Scientist: Two sequences to start from. The first is the target, a GCN5-related N-acetyltransferase, or possibly one domain of it.
Target: MQSDTLLVREAAENDLAAVLSLYTHLHDADEKADGRALERAWREILADPRTRLFLLEYEGVPVSSCVLHILQNLTRGARPYGLIENVVTRREFRNRGFGTALLDHALGHAWRQNCYKVMLLTGRSEQNVFRLYEKAGFVRGAKEGLIAYPPQ
The second is a 92-residue minibinder, our first baseline.
Starting binder: NLLIEALDEFKKYFKLVLSEKEAEEYIKKKKEQVRKNPKALEKEPAPFYIGGKKIKKEANRFVAKKGNKEITVDLSFEGDKVRALTLVERLN
Where do they meet?

Colleague: Mostly along the target's first strand, Gln2 to Glu10. The binder's strand 4, residues 81 to 90, runs beside it, joined by backbone hydrogen bonds, while its helix 1 covers target Met1, Thr5 and Leu7. The far end of strand 4 reaches target His105, His109 and Arg112 on a helix, and Arg52. The structures and effects we discuss are a model's computed predictions, likely but not verified by any measurement.

Scientist: Take Ala84→Phe with Thr86→Glu, both mid-strand 4. Gain, loss, or neutral for binding?

Colleague: Loss, by prediction, and a large one; the baseline stays. Ala84 packs on target Thr5 and Thr86 on target Leu7, and both share backbone hydrogen bonds with the target strand. The variant has no reliably placed complex, so its contacts can't be read. One inference is that a bulky ring and a charge both suit this close, partly greasy strand poorly. The pair can't be separated.

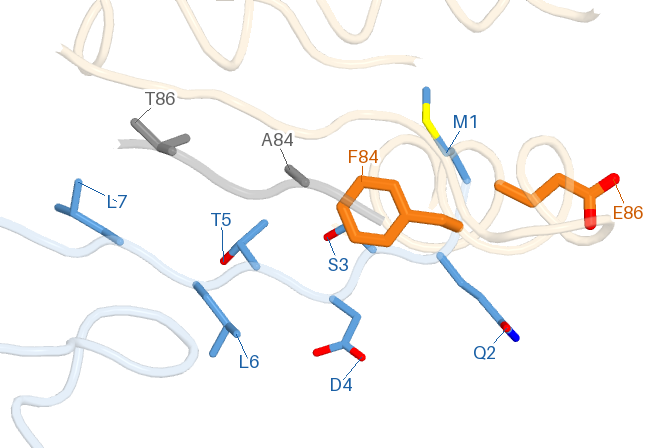
Close-up of Ala84→Phe and Thr86→Glu near target residues Met1 to Leu7, with old side chains gray, new ones orange and target residues blue. Only one of the repeated predictions is pictured each time, with dashes for its possible hydrogen bonds; some don't hold up in repeat predictions, and the text doesn't count them.

Scientist: Next, three substitutions: Ala6→Lys and Tyr13→Thr on helix 1, and Arg90→Trp at the end of strand 4. What is the likely consequence for target engagement?

Colleague: Probably much weaker engagement, so the baseline is unchanged. Ala6 packs on target Met1. Tyr13 packs on target Leu7 and hydrogen-bonds to target Thr5. Arg90 pairs with target Glu10 but crowds target Arg52, a like charge. The model again settles on no dependable pose. Losing Tyr13's aromatic ring may contribute, but nothing isolates it.

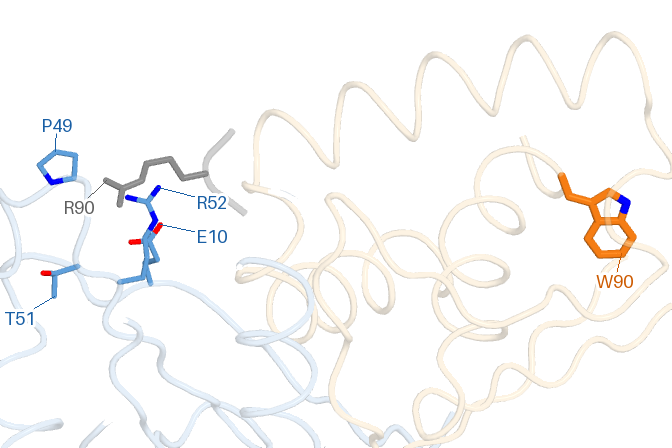
Close-up of Arg90→Trp near target Glu10, Pro49, Thr51 and Arg52, with the variant laid onto the earlier design's pose.

Scientist: Now Leu2→Lys, at the start of helix 1, with Arg90→Asn. Does that variant bind more tightly or more loosely than the baseline?

Colleague: More tightly, the predictions say, and it becomes the new baseline. Residue 2 only grazes target Met1 before and after. Asn90 gives up the salt bridge with target Glu10, but its backbone now hydrogen-bonds to target Arg52, as does the binder's Asn92. Removing a positive charge from beside Arg52 plausibly helps, though the two substitutions came together.

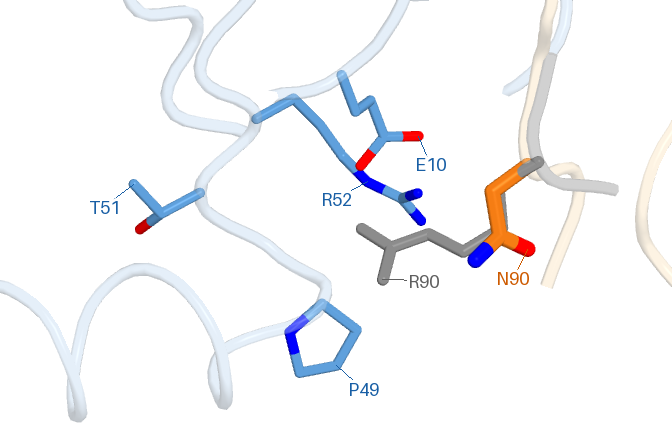
Close-up of Arg90→Asn near target Glu10, Pro49, Thr51 and Arg52.

Scientist: From that baseline, Thr86→Tyr in strand 4 and Asn92→Tyr in the tail. Is an increase in affinity expected?

Colleague: No; a large decrease is expected, and the baseline holds. Thr86 packs on target Leu7 between backbone hydrogen bonds to Leu6 and Val8, while Asn92 hydrogen-bonds to target Arg52. With two tyrosines, no trustworthy pose emerges. Tyrosine's bulk may be hard to fit at 86, but either change could be responsible.

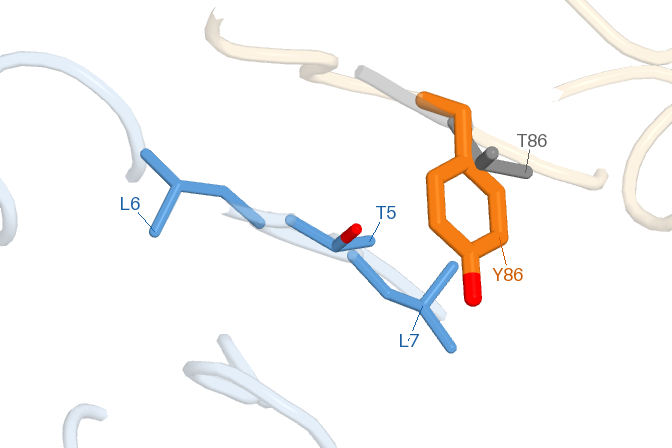
Close-up of Thr86→Tyr near target Thr5, Leu6 and Leu7.

Scientist: Lys81→Arg, at the start of strand 4, keeps the positive charge. Would you expect it to help?

Colleague: No, it should hinder engagement, so Lys81 stays in the baseline. Lys81 packs on target Gln2 and Asp4 and forms a salt bridge with Asp4. Arg81 hydrogen-bonds to Gln2 instead, and the salt bridge goes. At the strand's other end, Asn92 loses its hydrogen bonds to target Arg52, though Asn90 gains one there. The lost charge pairing is a likely part of the cost.

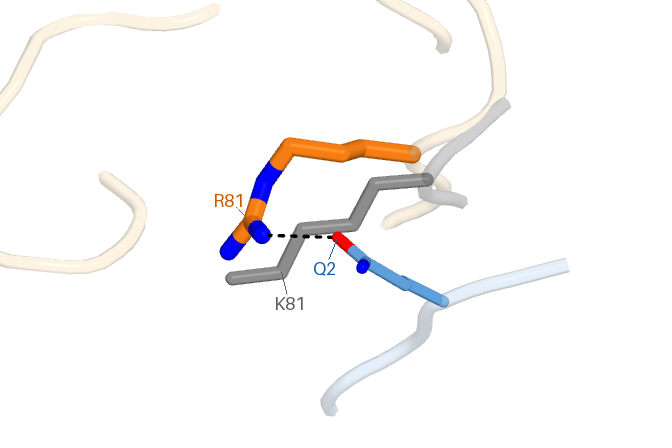
Close-up of Lys81→Arg near target Gln2, with the old binder laid onto the new pose.

Scientist: Val82→Tyr, one residue along. Gain, loss, or neutral?

Colleague: A large loss is predicted, with no change of baseline. Val82 packs on target Met1 and Ser3, and its backbone hydrogen-bonds to Gln2 and Asp4. The tyrosine variant has no well-defined pose. As this is a single substitution, the drop belongs to it, and the likeliest reason is size: a large ring where a compact side chain fitted.

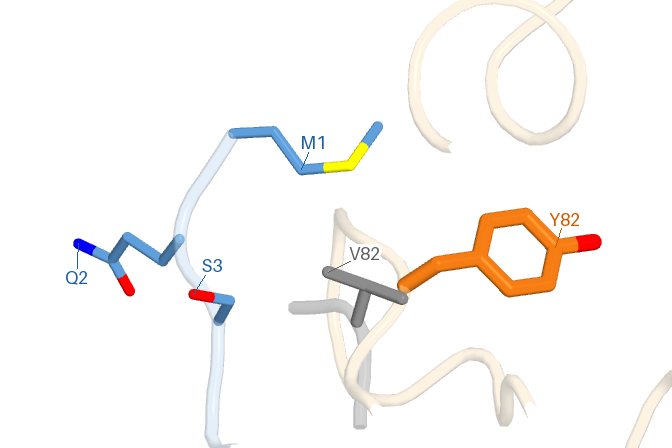
Close-up of Val82→Tyr near target Met1, Gln2 and Ser3, with the variant laid onto the earlier design's pose.

Scientist: Back to the end of strand 4, with Asn90→Glu. What does it probably do to engagement?

Colleague: Probably weakens it, so Asn90 remains. The backbone hydrogen bond to target Arg52 survives, but the new acid sits close to target Glu10, and Asn92 loses its own backbone hydrogen bond to Arg52. Repulsion between the two acids is a reasonable explanation.

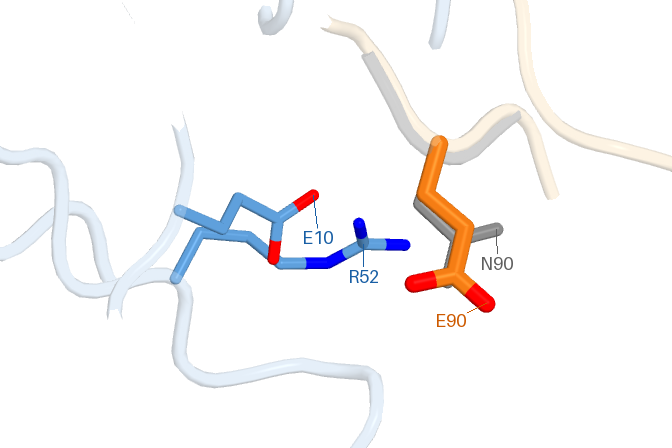
Close-up of Asn90→Glu near target Glu10 and Arg52.

Scientist: Then Lys2→Glu on helix 1 with Glu89→Ile on strand 4. Tighter or looser than the baseline?

Colleague: Much looser, by prediction; neither is carried forward. Lys2 hardly meets the target. Glu89 does far more, with a hydrogen bond to target His109 and a salt bridge with target Arg112. Isoleucine can make neither, which may explain much of the drop, but the pair isn't separated and the variant's pose is too uncertain to read.

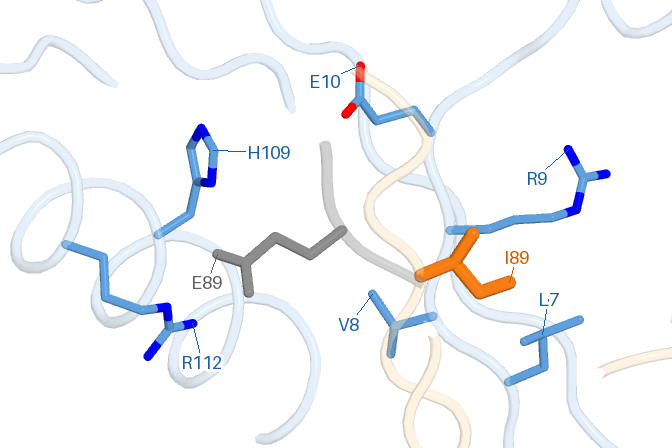
Close-up of Glu89→Ile near target Leu7 to Glu10, His109 and Arg112, with the variant laid onto the earlier design's pose.

Scientist: Asn90→Lys puts a positive charge at 90. Is affinity expected to rise?

Colleague: No; a large decrease is expected, and Asn90 stays. The contacts change little: Lys90 keeps the backbone hydrogen bond to target Arg52, and Asn92 loses its own. That seems too small to account for the size of the drop. A positive charge near Arg52 is probably unwelcome, but that is only a partial explanation.

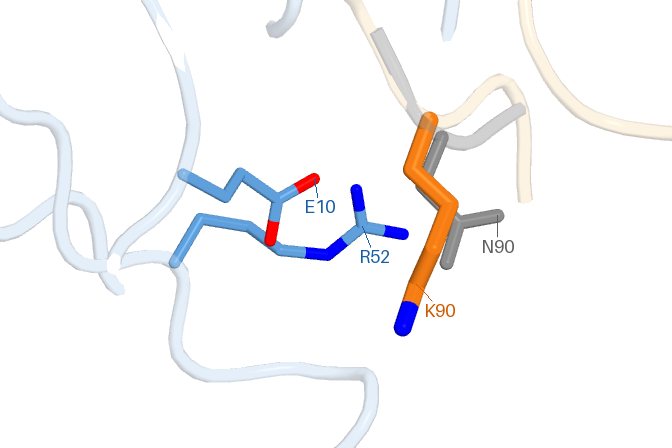
Close-up of Asn90→Lys near target Glu10 and Arg52.

Scientist: Thr86→Ile, mid-strand, swaps a hydroxyl for more hydrocarbon. Should it help the binder engage?

Colleague: Yes, it should help, and Ile86 joins the baseline. It keeps the backbone hydrogen bonds to target Leu6 and Val8 and the packing on Leu7, and adds packing on target Thr5. Glu89 also packs on target His109, while Lys81 loses its packing on Asp4 and Asn92 a hydrogen bond to Arg52. The larger nonpolar surface against Leu7 and Thr5 probably outweighs those losses.

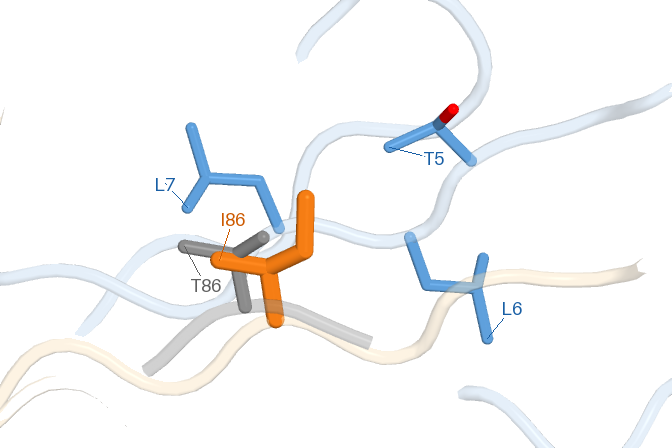
Close-up of Thr86→Ile near target Thr5, Leu6 and Leu7.

Scientist: Next door, Leu87→Ser. Gain, loss, or neutral?

Colleague: Neutral, as predicted, so the baseline keeps Leu87. The leucine packs on target Val8 and His105, and serine scarcely reaches either. Val88 also loses a backbone hydrogen bond to His105. In return, the binder's Glu70 forms a salt bridge with target Arg112 and Asn92 regains a hydrogen bond to Arg52. These changes may roughly cancel.

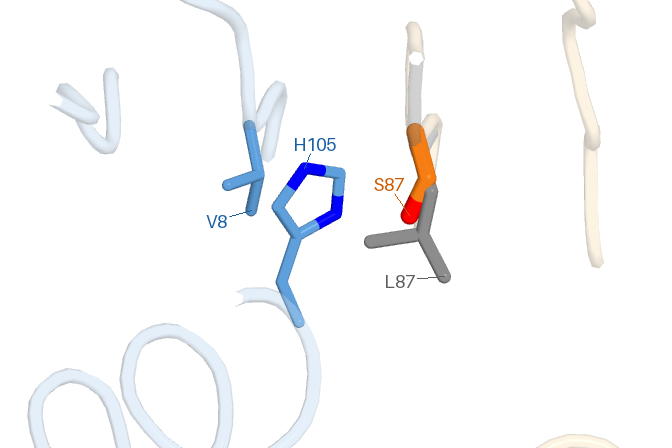
Close-up of Leu87→Ser near target Val8 and His105.

Scientist: Phe10→Met on helix 1 with Ile86→Leu. What is the probable consequence?

Colleague: Probably much weaker engagement, with the baseline unchanged. Leu86 keeps every contact Ile86 had. Phe10 packs on target Ser3, whereas Met10 holds no lasting contact, and neighbouring Glu9 loses its hydrogen bond to Ser3. That points towards the lost aromatic ring, but the two weren't tested apart.

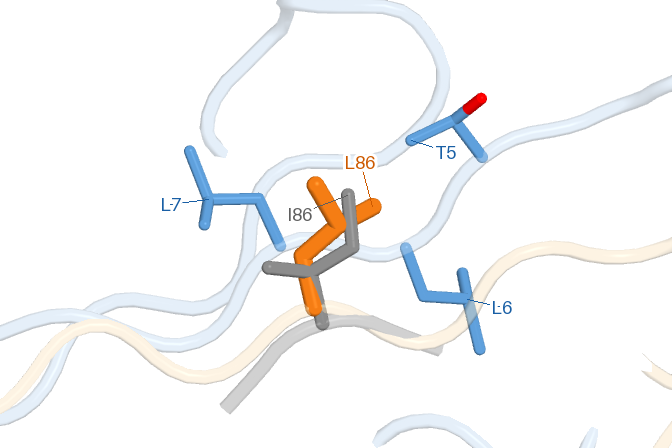
Close-up of Ile86→Leu near target Thr5, Leu6 and Leu7.

Scientist: Three at once: Gly51→Glu in a loop, and Leu85→Met and Glu89→Asp in strand 4. Tighter or looser?

Colleague: Tighter, according to the predictions, and all three enter the baseline. Asp89 keeps the hydrogen bond to target His109 and the salt bridge with Arg112, though it sits near target Glu10. Met85 packs on target Leu6 as leucine did, and Glu51 only brushes Asn95 and Arg96. Elsewhere, Tyr13 packs on Leu7, and Tyr49 gains packing on target Ala101 and a hydrogen bond to Asp104. The contacts don't show which substitution deserves the credit.

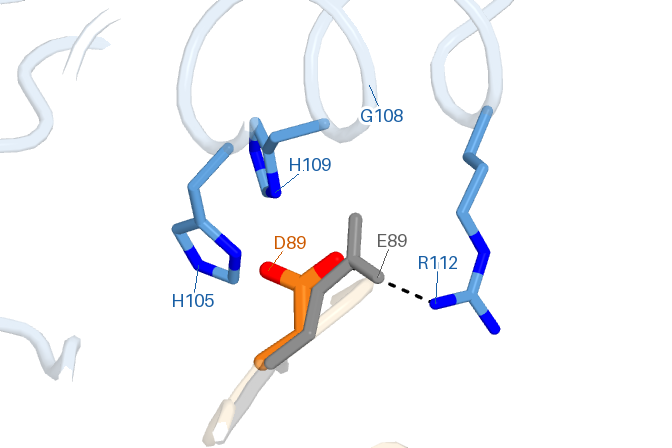
Close-up of Glu89→Asp near target His105, Gly108, His109 and Arg112.

Scientist: Lys2→His, Phe77→Tyr in strand 3, and Asp89→Tyr. Is higher affinity expected?

Colleague: No; a decrease is expected, and Asp89 stays with the rest of the baseline. Tyr89 packs on target His105, His109 and Arg112 and hydrogen-bonds to Arg112, but the salt bridge and the hydrogen bond to His109 disappear. Glu70 loses its salt bridge with Arg112 too. Less negative charge facing Arg112 is a plausible cause. Residues 2 and 77 had only slight contact with target Met1 and lose it, so they can't be excluded.

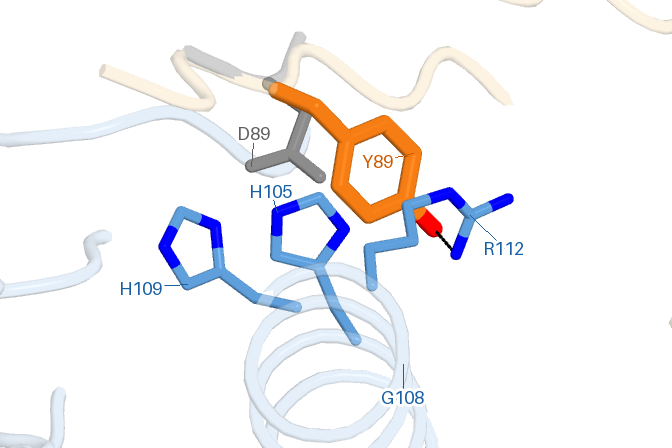
Close-up of Asp89→Tyr near target His105, Gly108, His109 and Arg112.

Scientist: Glu5→Gln on helix 1 removes a charge and almost nothing else. Should it help?

Colleague: No, it should hinder engagement, so Glu5 stays. Both side chains pack on target Met1. The losses are remote: Tyr49 no longer touches target Ala101 or Asp104, and Lys54 loses its salt bridge with Asp104. The contacts don't reveal how position 5 would cause that.

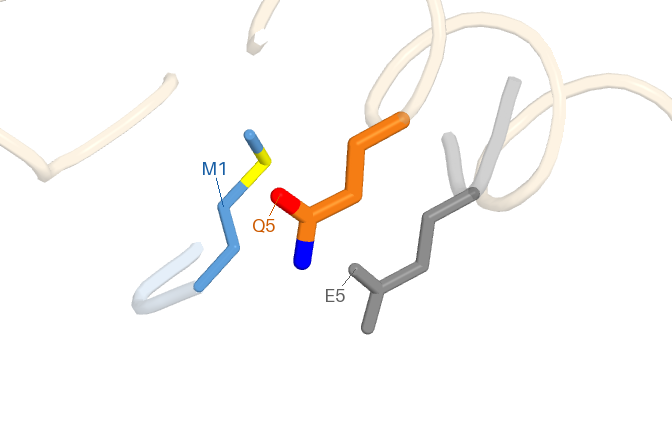
Close-up of Glu5→Gln near target Met1.

Scientist: Tyr13→Leu, further along that helix, with Glu51→Gln in the loop. Gain, loss, or neutral?

Colleague: Loss again, predicted to be large, and the baseline stands. Tyr13 packs on target Thr5 and Leu7; Leu13 just grazes Thr5. Gln51 loses even the light touch Glu51 had on target Asn95 and Arg96, and Tyr49 again lets go of Ala101 and Asp104. Leucine's smaller, non-aromatic side chain probably covers Leu7 less well, though the loop change is a confounder.

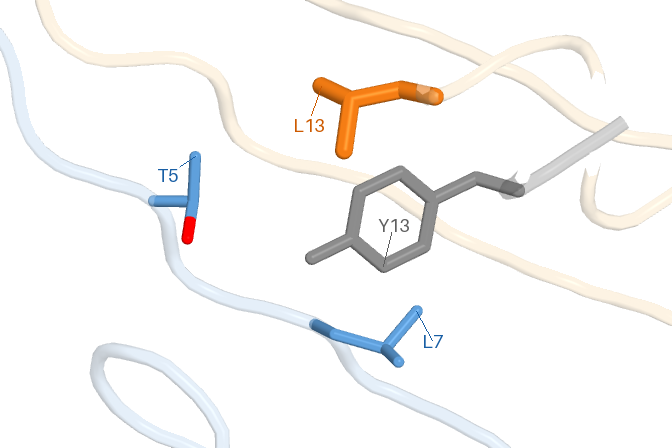
Close-up of Tyr13→Leu near target Thr5 and Leu7.

Scientist: Glu70→Arg in strand 3, with Lys81→Arg and Ala84→Gly in strand 4. What happens to engagement?

Colleague: It probably weakens, and none of the three is kept. Glu70 has a salt bridge with target Arg112; Arg70 puts a like charge there instead. Arg81 hardly touches Gln2 and Asp4, where Lys81 packed. Gly84 keeps the backbone hydrogen bonds to Asp4 and Leu6 but loses the packing on Thr5. Reversing the charge at 70 is an obvious suspect, but the shares can't be divided.

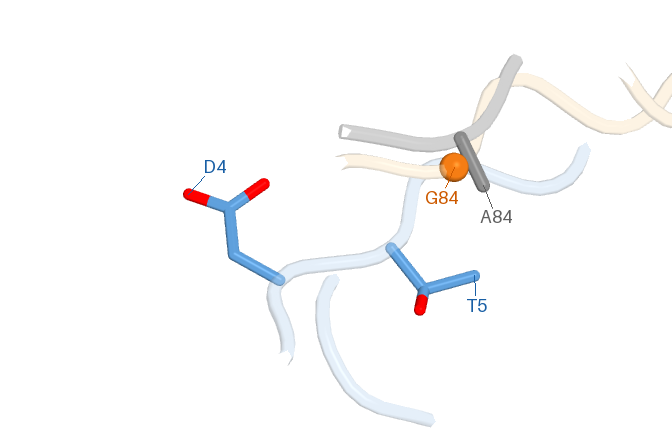
Close-up of Ala84→Gly near target Asp4 and Thr5.

Scientist: Glu5→Asp with Ile86→Val, each trimming a side chain slightly. Tighter or looser?

Colleague: Looser, by prediction, so the baseline keeps Glu5 and Ile86. Asp5 only skims target Met1, where Glu5 packed. Val86 retains Ile86's contacts with target Leu6, Leu7 and Val8. Phe10 and Tyr13 lose packing on Thr5 and Leu7, and Lys54 its salt bridge with Asp104. The shorter side chains may cover less of the target, but the pair stays unresolved.

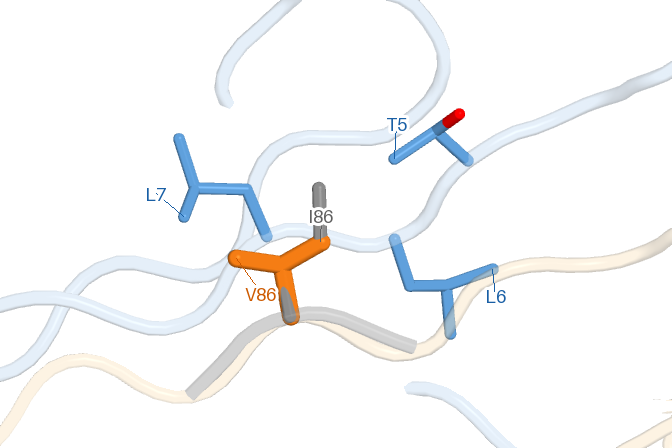
Close-up of Ile86→Val near target Thr5, Leu6 and Leu7.

Scientist: So which design stands at the end?

Colleague: The baseline with Leu2→Lys, Gly51→Glu, Leu85→Met, Thr86→Ile, Glu89→Asp and Arg90→Asn. It is predicted to be far better than the starting binder, with a confidently modelled interface.
Final binder: NKLIEALDEFKKYFKLVLSEKEAEEYIKKKKEQVRKNPKALEKEPAPFYIEGKKIKKEANRFVAKKGNKEITVDLSFEGDKVRAMILVDNLN

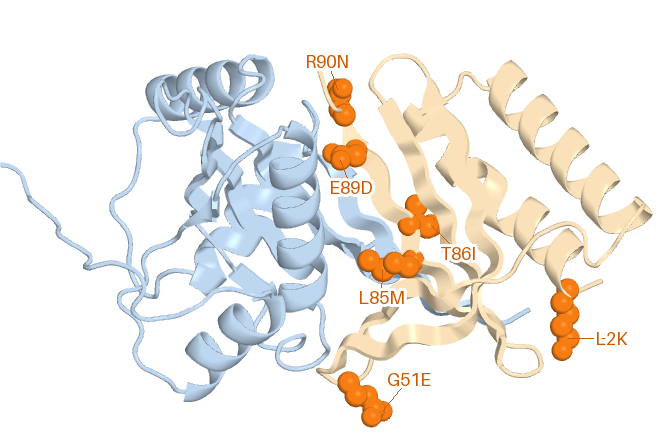
The whole final complex, with the target pale blue, the binder pale orange and the side chains that differ from the start shown as orange spheres.

Scientist: What does this target want from a binder, then?

Colleague: The predictions favor a strand lying along target residues 2 to 8, held by backbone hydrogen bonds and carrying side chains that fit closely. Position 82 wants something compact like valine; tyrosine alone is very costly. Position 86 favors isoleucine over threonine, a clean single comparison, while glutamate, tyrosine, leucine and valine there fell only in company. Alanine at 84 looks suitable, with phenylalanine and glycine both in losing combinations. Position 87 tolerates serine.

Charge matters at the strand's ends. Lysine at 81 is favored over arginine beside target Asp4. An acid at 89 suits His109 and Arg112, and an acid at 70 can also pair with Arg112, though neither was isolated. At 90, between Glu10 and Arg52, neutral asparagine is favored; glutamate and lysine each lose on their own.

On the helix, keep Glu5, since glutamine alone is worse, and probably the aromatic Phe10 and Tyr13 over Thr5 and Leu7, though their replacements were always tested with other changes. Above all, avoid bulky rings in the strand's tight middle, and extra charge at 90.